Designing a minibinder against a Sphingobium HNH motif protein

An arginine on an exposed strand marks this site on the target, the HNH endonuclease signature motif containing protein of Sphingobium herbicidovorans. A 64-residue minibinder pairs its second strand with that strand and rests its third against a target helix. All structures here, and all judgments of whether binding rises, falls or holds, are computed rather than measured.

Target sequence: MPNPLRTLRFQRLPHPAMRQPCIIPINIAPTKQGYVQLKRRDDEGRGKTENLHRIVYRSRKGPIPPGWEVDHICNRRACCNAEHLRCLQRLDHLRVTNRQRNAGRLEEARCYWEAHRHSRHVTGAEMGERFGASQTTGNRWIRIWKAEGCDSL

Starting binder: MKKKYDYYLNIDTINKKTGEEEREMIISDGGFLTKEQALKLLEKAKKSPNFKKATVGKIPVERN

Structure prediction before any mutation:
């Protein structure tokens, strides 16, 4: 019996740093990590799972070398626009993920500083200790945020 | 020799209400399409009243 057809639907979502919009699936749920996966069967009938962005990359740009991974330039893990995909060696991909995690820590630190800075003196040492950074880094964060905030007005 | 490519069909249509371009990808529930399936679906898609374009994607098979 022939296998039934399956239709995936996408939306185009503009991205401020990209010339083309992201292409995001809308009728398939992403994984916990944000990737969209498809099940398929190999020539022997065994079930396999593959990330949709890897499928698109292989179709549009070619094979993925062993030890390399496909990365999203747009940082939207569900995006399937081939122009937003690049192939990176595994080590480089880990460095990008660490930078994304550090950006989240910085945002939490800013929220904390904004919430408390008018009621008490918040030092760079306190910021560094609370958010896993050096005192020098905490001092730099506060200096940058004061310059950005225009609170003196 | 085993097949060299798997296939799928991308279809772009215009949403009549919004005027915006929408994209669909057609595959098989158990995997991808054969070339013959993709070409038949391509011709069917061209007859849709909201049709803008369609392209057949092909994916190199990684295992022999």

The arginine is target R12. Target residues are labelled as such, and all others are the binder's. Each mutant is made from the best design so far, the incumbent.

1. R23M changes a second-strand arginine that pairs backbones with target F10, packs against it and lies near target R12. The computed result is essentially unaltered binding, so the starting design stays. M23 keeps the pairing and touches target R12 and I23, but loses the packing on target F10, which may offset any relief of charge repulsion.

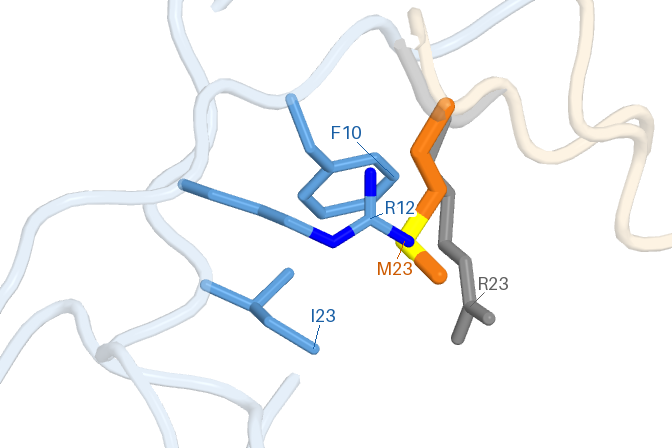
R23M beside target F10, R12 and I23, with the old side chain gray, the new one orange and target residues blue. Only one of the repeated predictions is pictured each time, with dashes for its possible hydrogen bonds; the text goes by what most predictions agree on, which may be fewer bonds.

2. R23L replaces the same arginine beside target F10 and R12. With it in place, predicted binding is stronger, and this mutant becomes the incumbent. L23 keeps the backbone pairing and packs against target F10, R12 and I23. Leucine probably removes the repulsion while fitting this patch better than methionine.

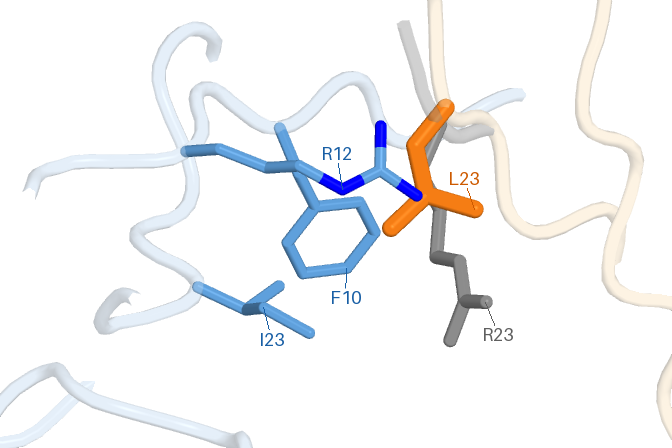
R23L with target F10, R12 and I23.

3. E21I+I59L alters a second-strand salt bridge to target R12 and a third-strand contact with target I55 and R58. The resulting binder is predicted to be about as tight as the incumbent, which stays. I21 makes a backbone hydrogen bond to target R12, and L59 touches only target R58. D12 also loses its bridge to target R12, while D29 gains one to target R6, perhaps in compensation.

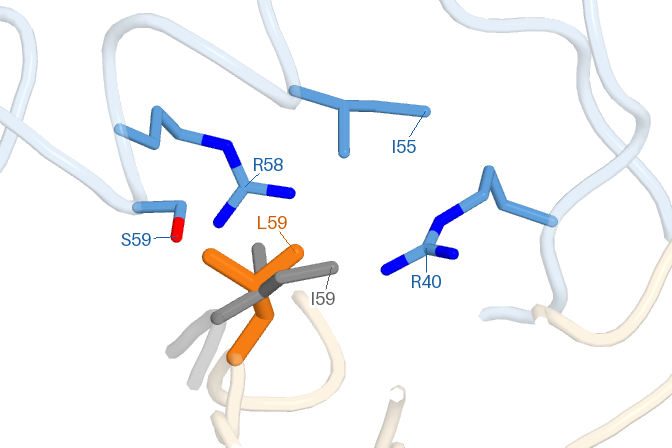
I59L with target R40, I55, R58 and S59.

4. E21M+I26T changes the same glutamate and a second-strand isoleucine resting on target L5. The pair compromises predicted affinity and is dropped. M21 only grazes target R12, while T26 still meets target L5. Since the previous mutant tolerates losing the salt bridge, a more polar side chain against the target leucine may be the cost.

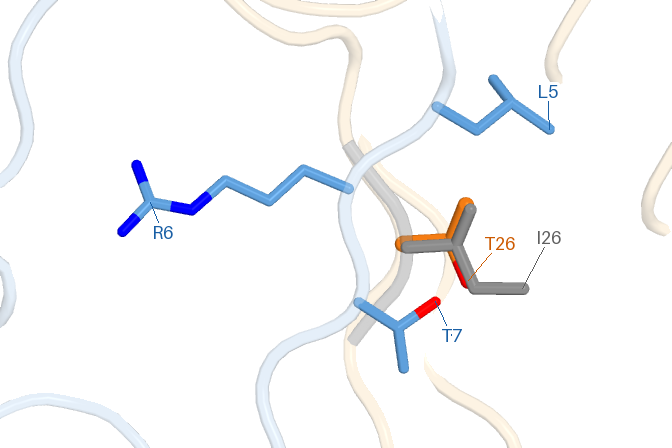
I26T with target L5, R6 and T7.

5. K3R+D29Q+L41N involves a loop lysine with no stable partner, a loop aspartate bonded to target N3 and P4, and a helix leucine against target L5. Computed binding is weaker, and the incumbent stands. R3 bridges to target D43, but Q29 loses the bond to target N3 and N41 hardly reaches target L5. These losses plausibly outweigh the new bridge.

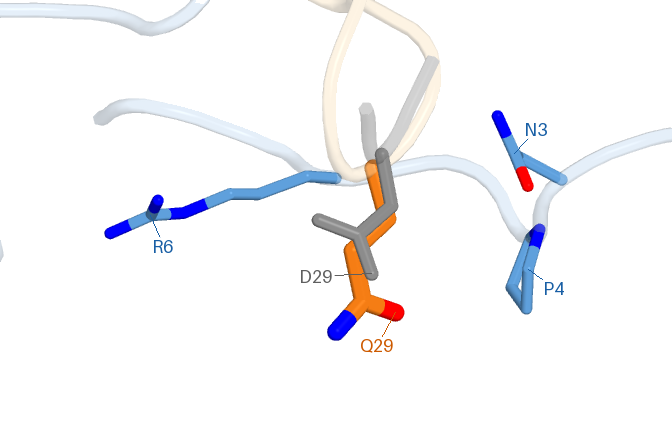
D29Q with target N3, P4 and R6.

6. N15D adds a charge at a first-strand position with no lasting target contact. With it in place, modelled binding is about the same, and the edit is not kept. D15 also finds no partner, which likely explains the indifference.

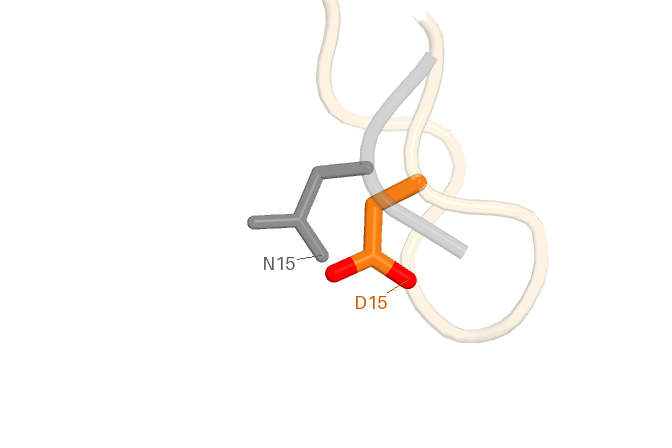
N15D, with no target residue near enough to draw.

7. I26V+I27P changes the isoleucine on target L5 and its neighbour, which pairs backbones with target R6 and packs against target R6 and L38. The result is predicted to be a far looser binder and is discarded. V26 shifts to target T7, S28 takes over the pairing with target R6, and D29 leaves target P4. Proline lacks an amide hydrogen and probably disrupts the strand register, though the edits are not separated.

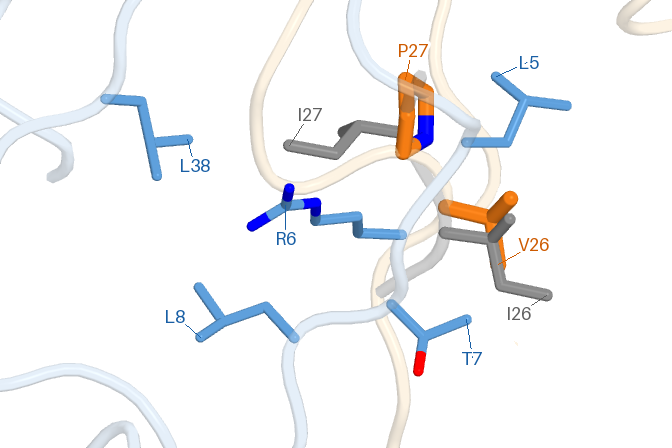
I26V+I27P with target L5, R6, T7, L8 and L38.

8. E21Q+E24W+E62Y replaces three glutamates: E21 bridges to target R12, E24 touches target T7, and loop residue E62 bridges to target K48 and R58. The combination lowers predicted affinity and is set aside. Q21 hydrogen-bonds to target R12 and W24 lies on target T7 and R9, but Y62 has no steady partner. Giving up salt bridges to so basic a surface is the likely penalty.

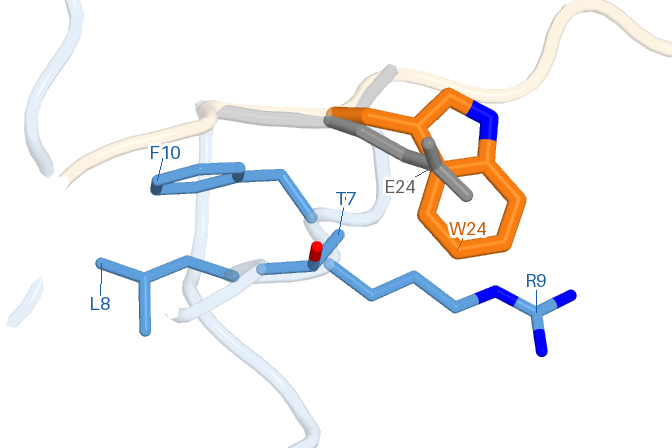
E24W with target T7, L8, R9 and F10.

9. M1L+T55R+K58R changes two residues without stable target contacts and a third-strand lysine with a backbone hydrogen bond to target S59. Computed binding is tighter, and all three edits carry forward. L1 remains free, R58 keeps the bond, and R55, also on the third strand, packs against target R60 despite their like charges. That packing may help, but the contacts do not clearly explain the gain.

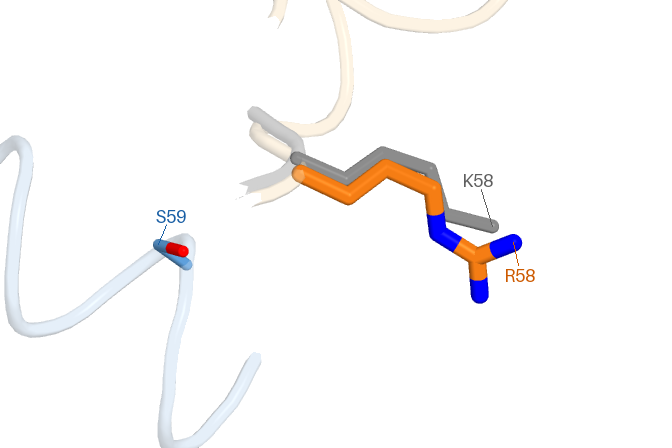
K58R with target S59.

10. L23R+E24Y+R55I alters the leucine on target F10, R12 and I23, the glutamate now bridging to target R9, and the arginine on target R60. With these in place, predicted binding is weaker, so the incumbent remains. R23 sits near target R12 and R60, Y24 touches target T7 and R9 without a bridge, and I55 scarcely meets target R60. Renewed repulsion at position 23 would agree with mutant 2.

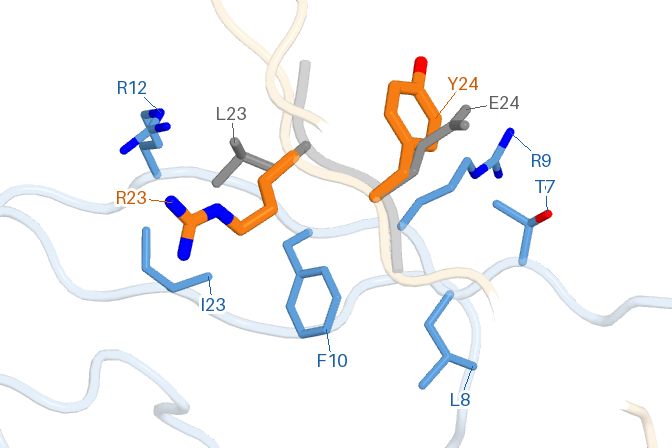
L23R+E24Y with target T7, L8, R9, F10, R12 and I23.

11. I27T+S28N+E62K changes the isoleucine on target R6 and L38, a serine skimming target N3 through R6, and the glutamate bridging to target R58. The mutant is a looser binder in the prediction and is dropped. T27 keeps its backbone pairing but loses its packing, N28 touches target N3, and K62 makes only a backbone bond to target R58. Lost nonpolar contact and charge reversal could both contribute.

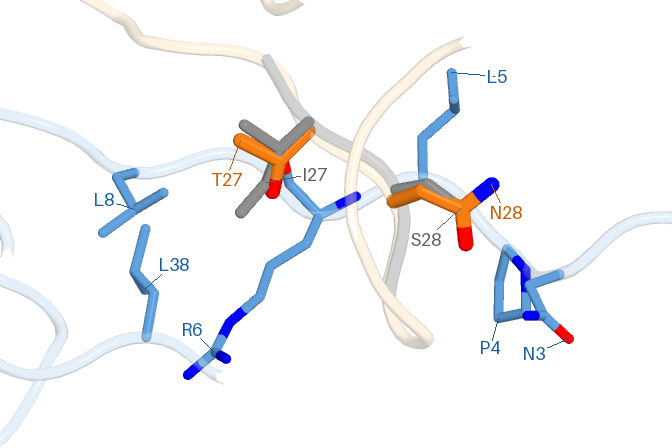
I27T+S28N with target N3, P4, L5, R6, L8 and L38.

12. M25R+R55G+E62P replaces a second-strand methionine lying on target L8 and F10, along with the partners of target R60 and R58. The set severely compromises predicted affinity and is rejected. R25 keeps its backbone pairing but no longer packs against target L8, G55 loses contact, and P62 moves to target R40, R41 and D42. A charge in a nonpolar patch probably compounds the lost salt bridge.

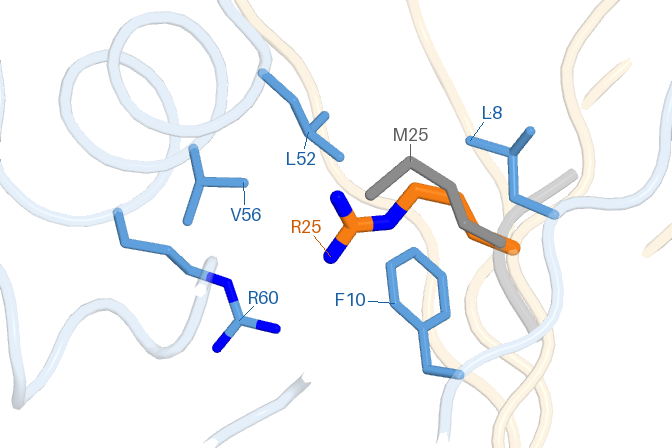
M25R with target L8, F10, L52, V56 and R60.

13. E24T+S28M changes the glutamate on target T7 and R9 and the serine skimming target N3 through R6. Computed binding is tighter, making this the incumbent. T24 packs against target T7 and R9, M28 against target N3 and L5, and both N10 and R55 reach target L153. Threonine's preference for strands and the added packing may each help.

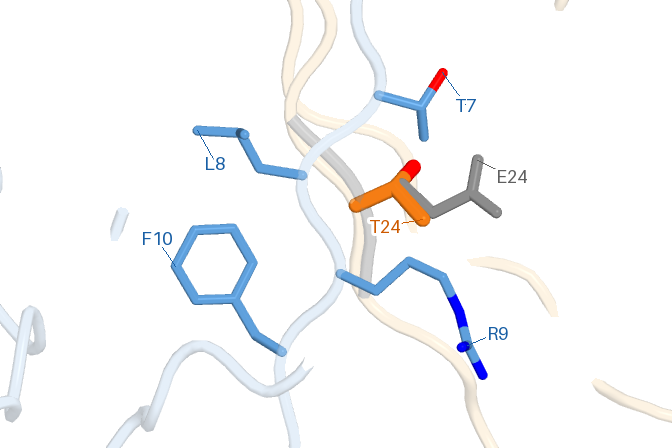
E24T with target T7, L8, R9 and F10.

14. G30Y replaces a loop glycine whose backbone bonds to that of target R41. With it in place, predicted binding is about the same, and glycine stays. Y30 packs against target K39 and R41, but the backbone bond and the contacts with target L153 disappear, apparently an even trade.

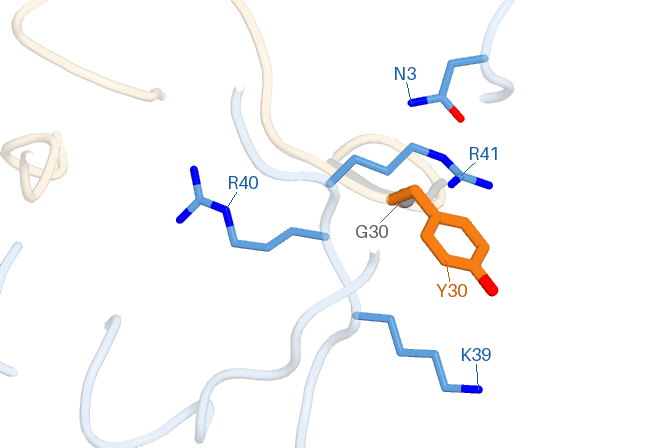
G30Y with target N3, K39, R40 and R41.

15. L23A+F32Y+E62K alters the leucine on target R12 and I23, a loop phenylalanine on target L38, R40 and I55, and the glutamate bridging to target R54 and R58. The resulting binder is predicted to be looser and is not kept. A23 retains only backbone pairing, Y32 turns to bond with the backbone of target R41 and D42, and K62 makes little contact. Any of these changes could account for the decline.

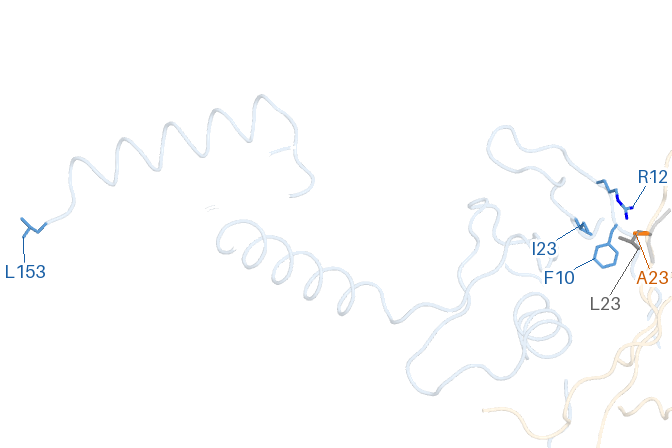
L23A with target F10, R12, I23 and L153.

16. M28Q changes the methionine on target N3 and L5. The edit leaves predicted affinity about level, and the incumbent stays. Q28 touches only target N3, suggesting that contact from this position to target L5 is dispensable.

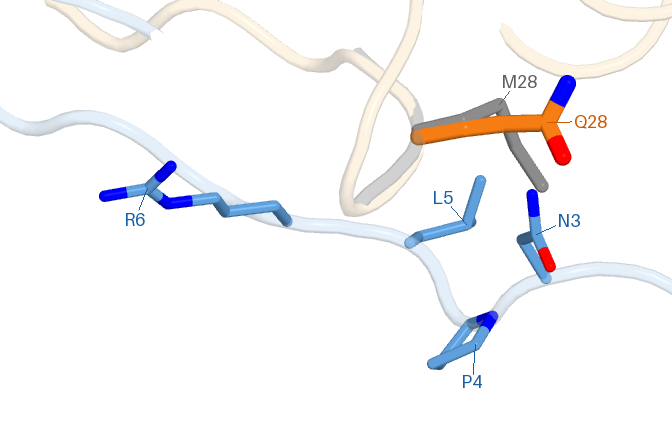
M28Q with target N3, P4, L5 and R6.

17. Y8L+R58Y+P60K changes a first-strand tyrosine hydrogen-bonded to target S59 and two third-strand residues with backbone bonds to target S59 and R58. Computed binding is weaker, and the edits are dropped. All three new residues merely brush the target helix, so the lost hydrogen bonds are a likely cause.

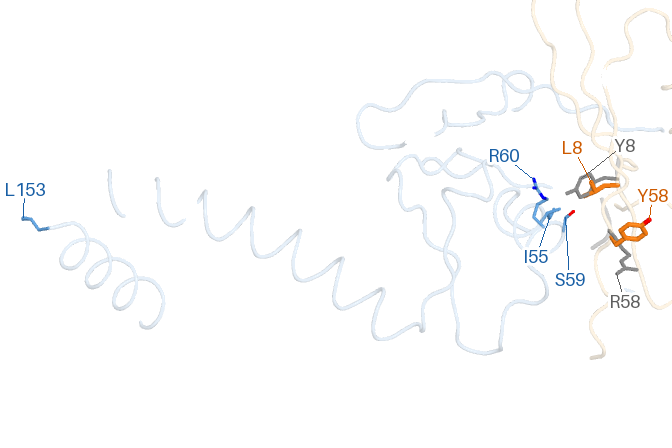
Y8L+R58Y with target I55, S59, R60 and L153.

The best design is mutant 13, which carries M1L+R23L+E24T+S28M+T55R+K58R and is predicted to bind far better than the start, with a confidently modelled interface.

Final binder: LKKKYDYYLNIDTINKKTGEEELTMIIMDGGFLTKEQALKLLEKAKKSPNFKKARVGRIPVERN

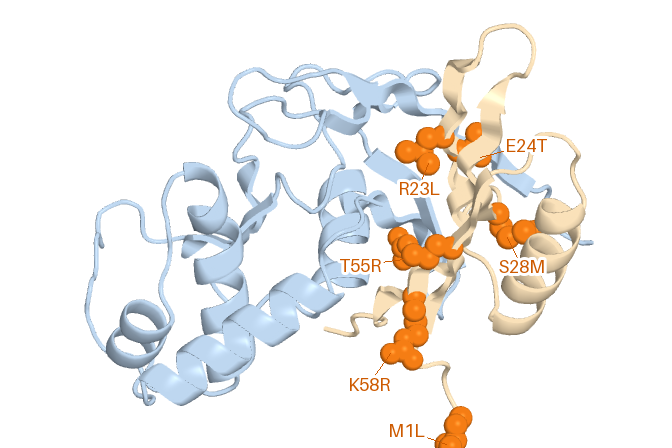
The final complex, with the target pale blue, the binder pale orange and side chains that differ from the start as orange spheres.

The predictions favor an unbroken second strand, with binder positions 23, 25 and 27 pairing with target F10, L8 and R6 and carrying nonpolar side chains. Leucine at 23 is the only gain traced to a single edit. Grouped edits support methionine at 25, isoleucine at 26 and 27, and threonine at 24 together with methionine or glutamine at 28.

Around that strand, the predictions favor keeping D29 and L41 against the target's N-terminal segment, F32 on target L38 and I55, and Y8, R55, R58 and P60 along the target helix, with an acidic residue at 62 facing target R58. They argue against proline within the paired strand, positive charge at 23, 25 or 62, and small or polar replacements for the nonpolar contacts at 23, 26, 27 and 41, although most of these warnings rest on combined edits.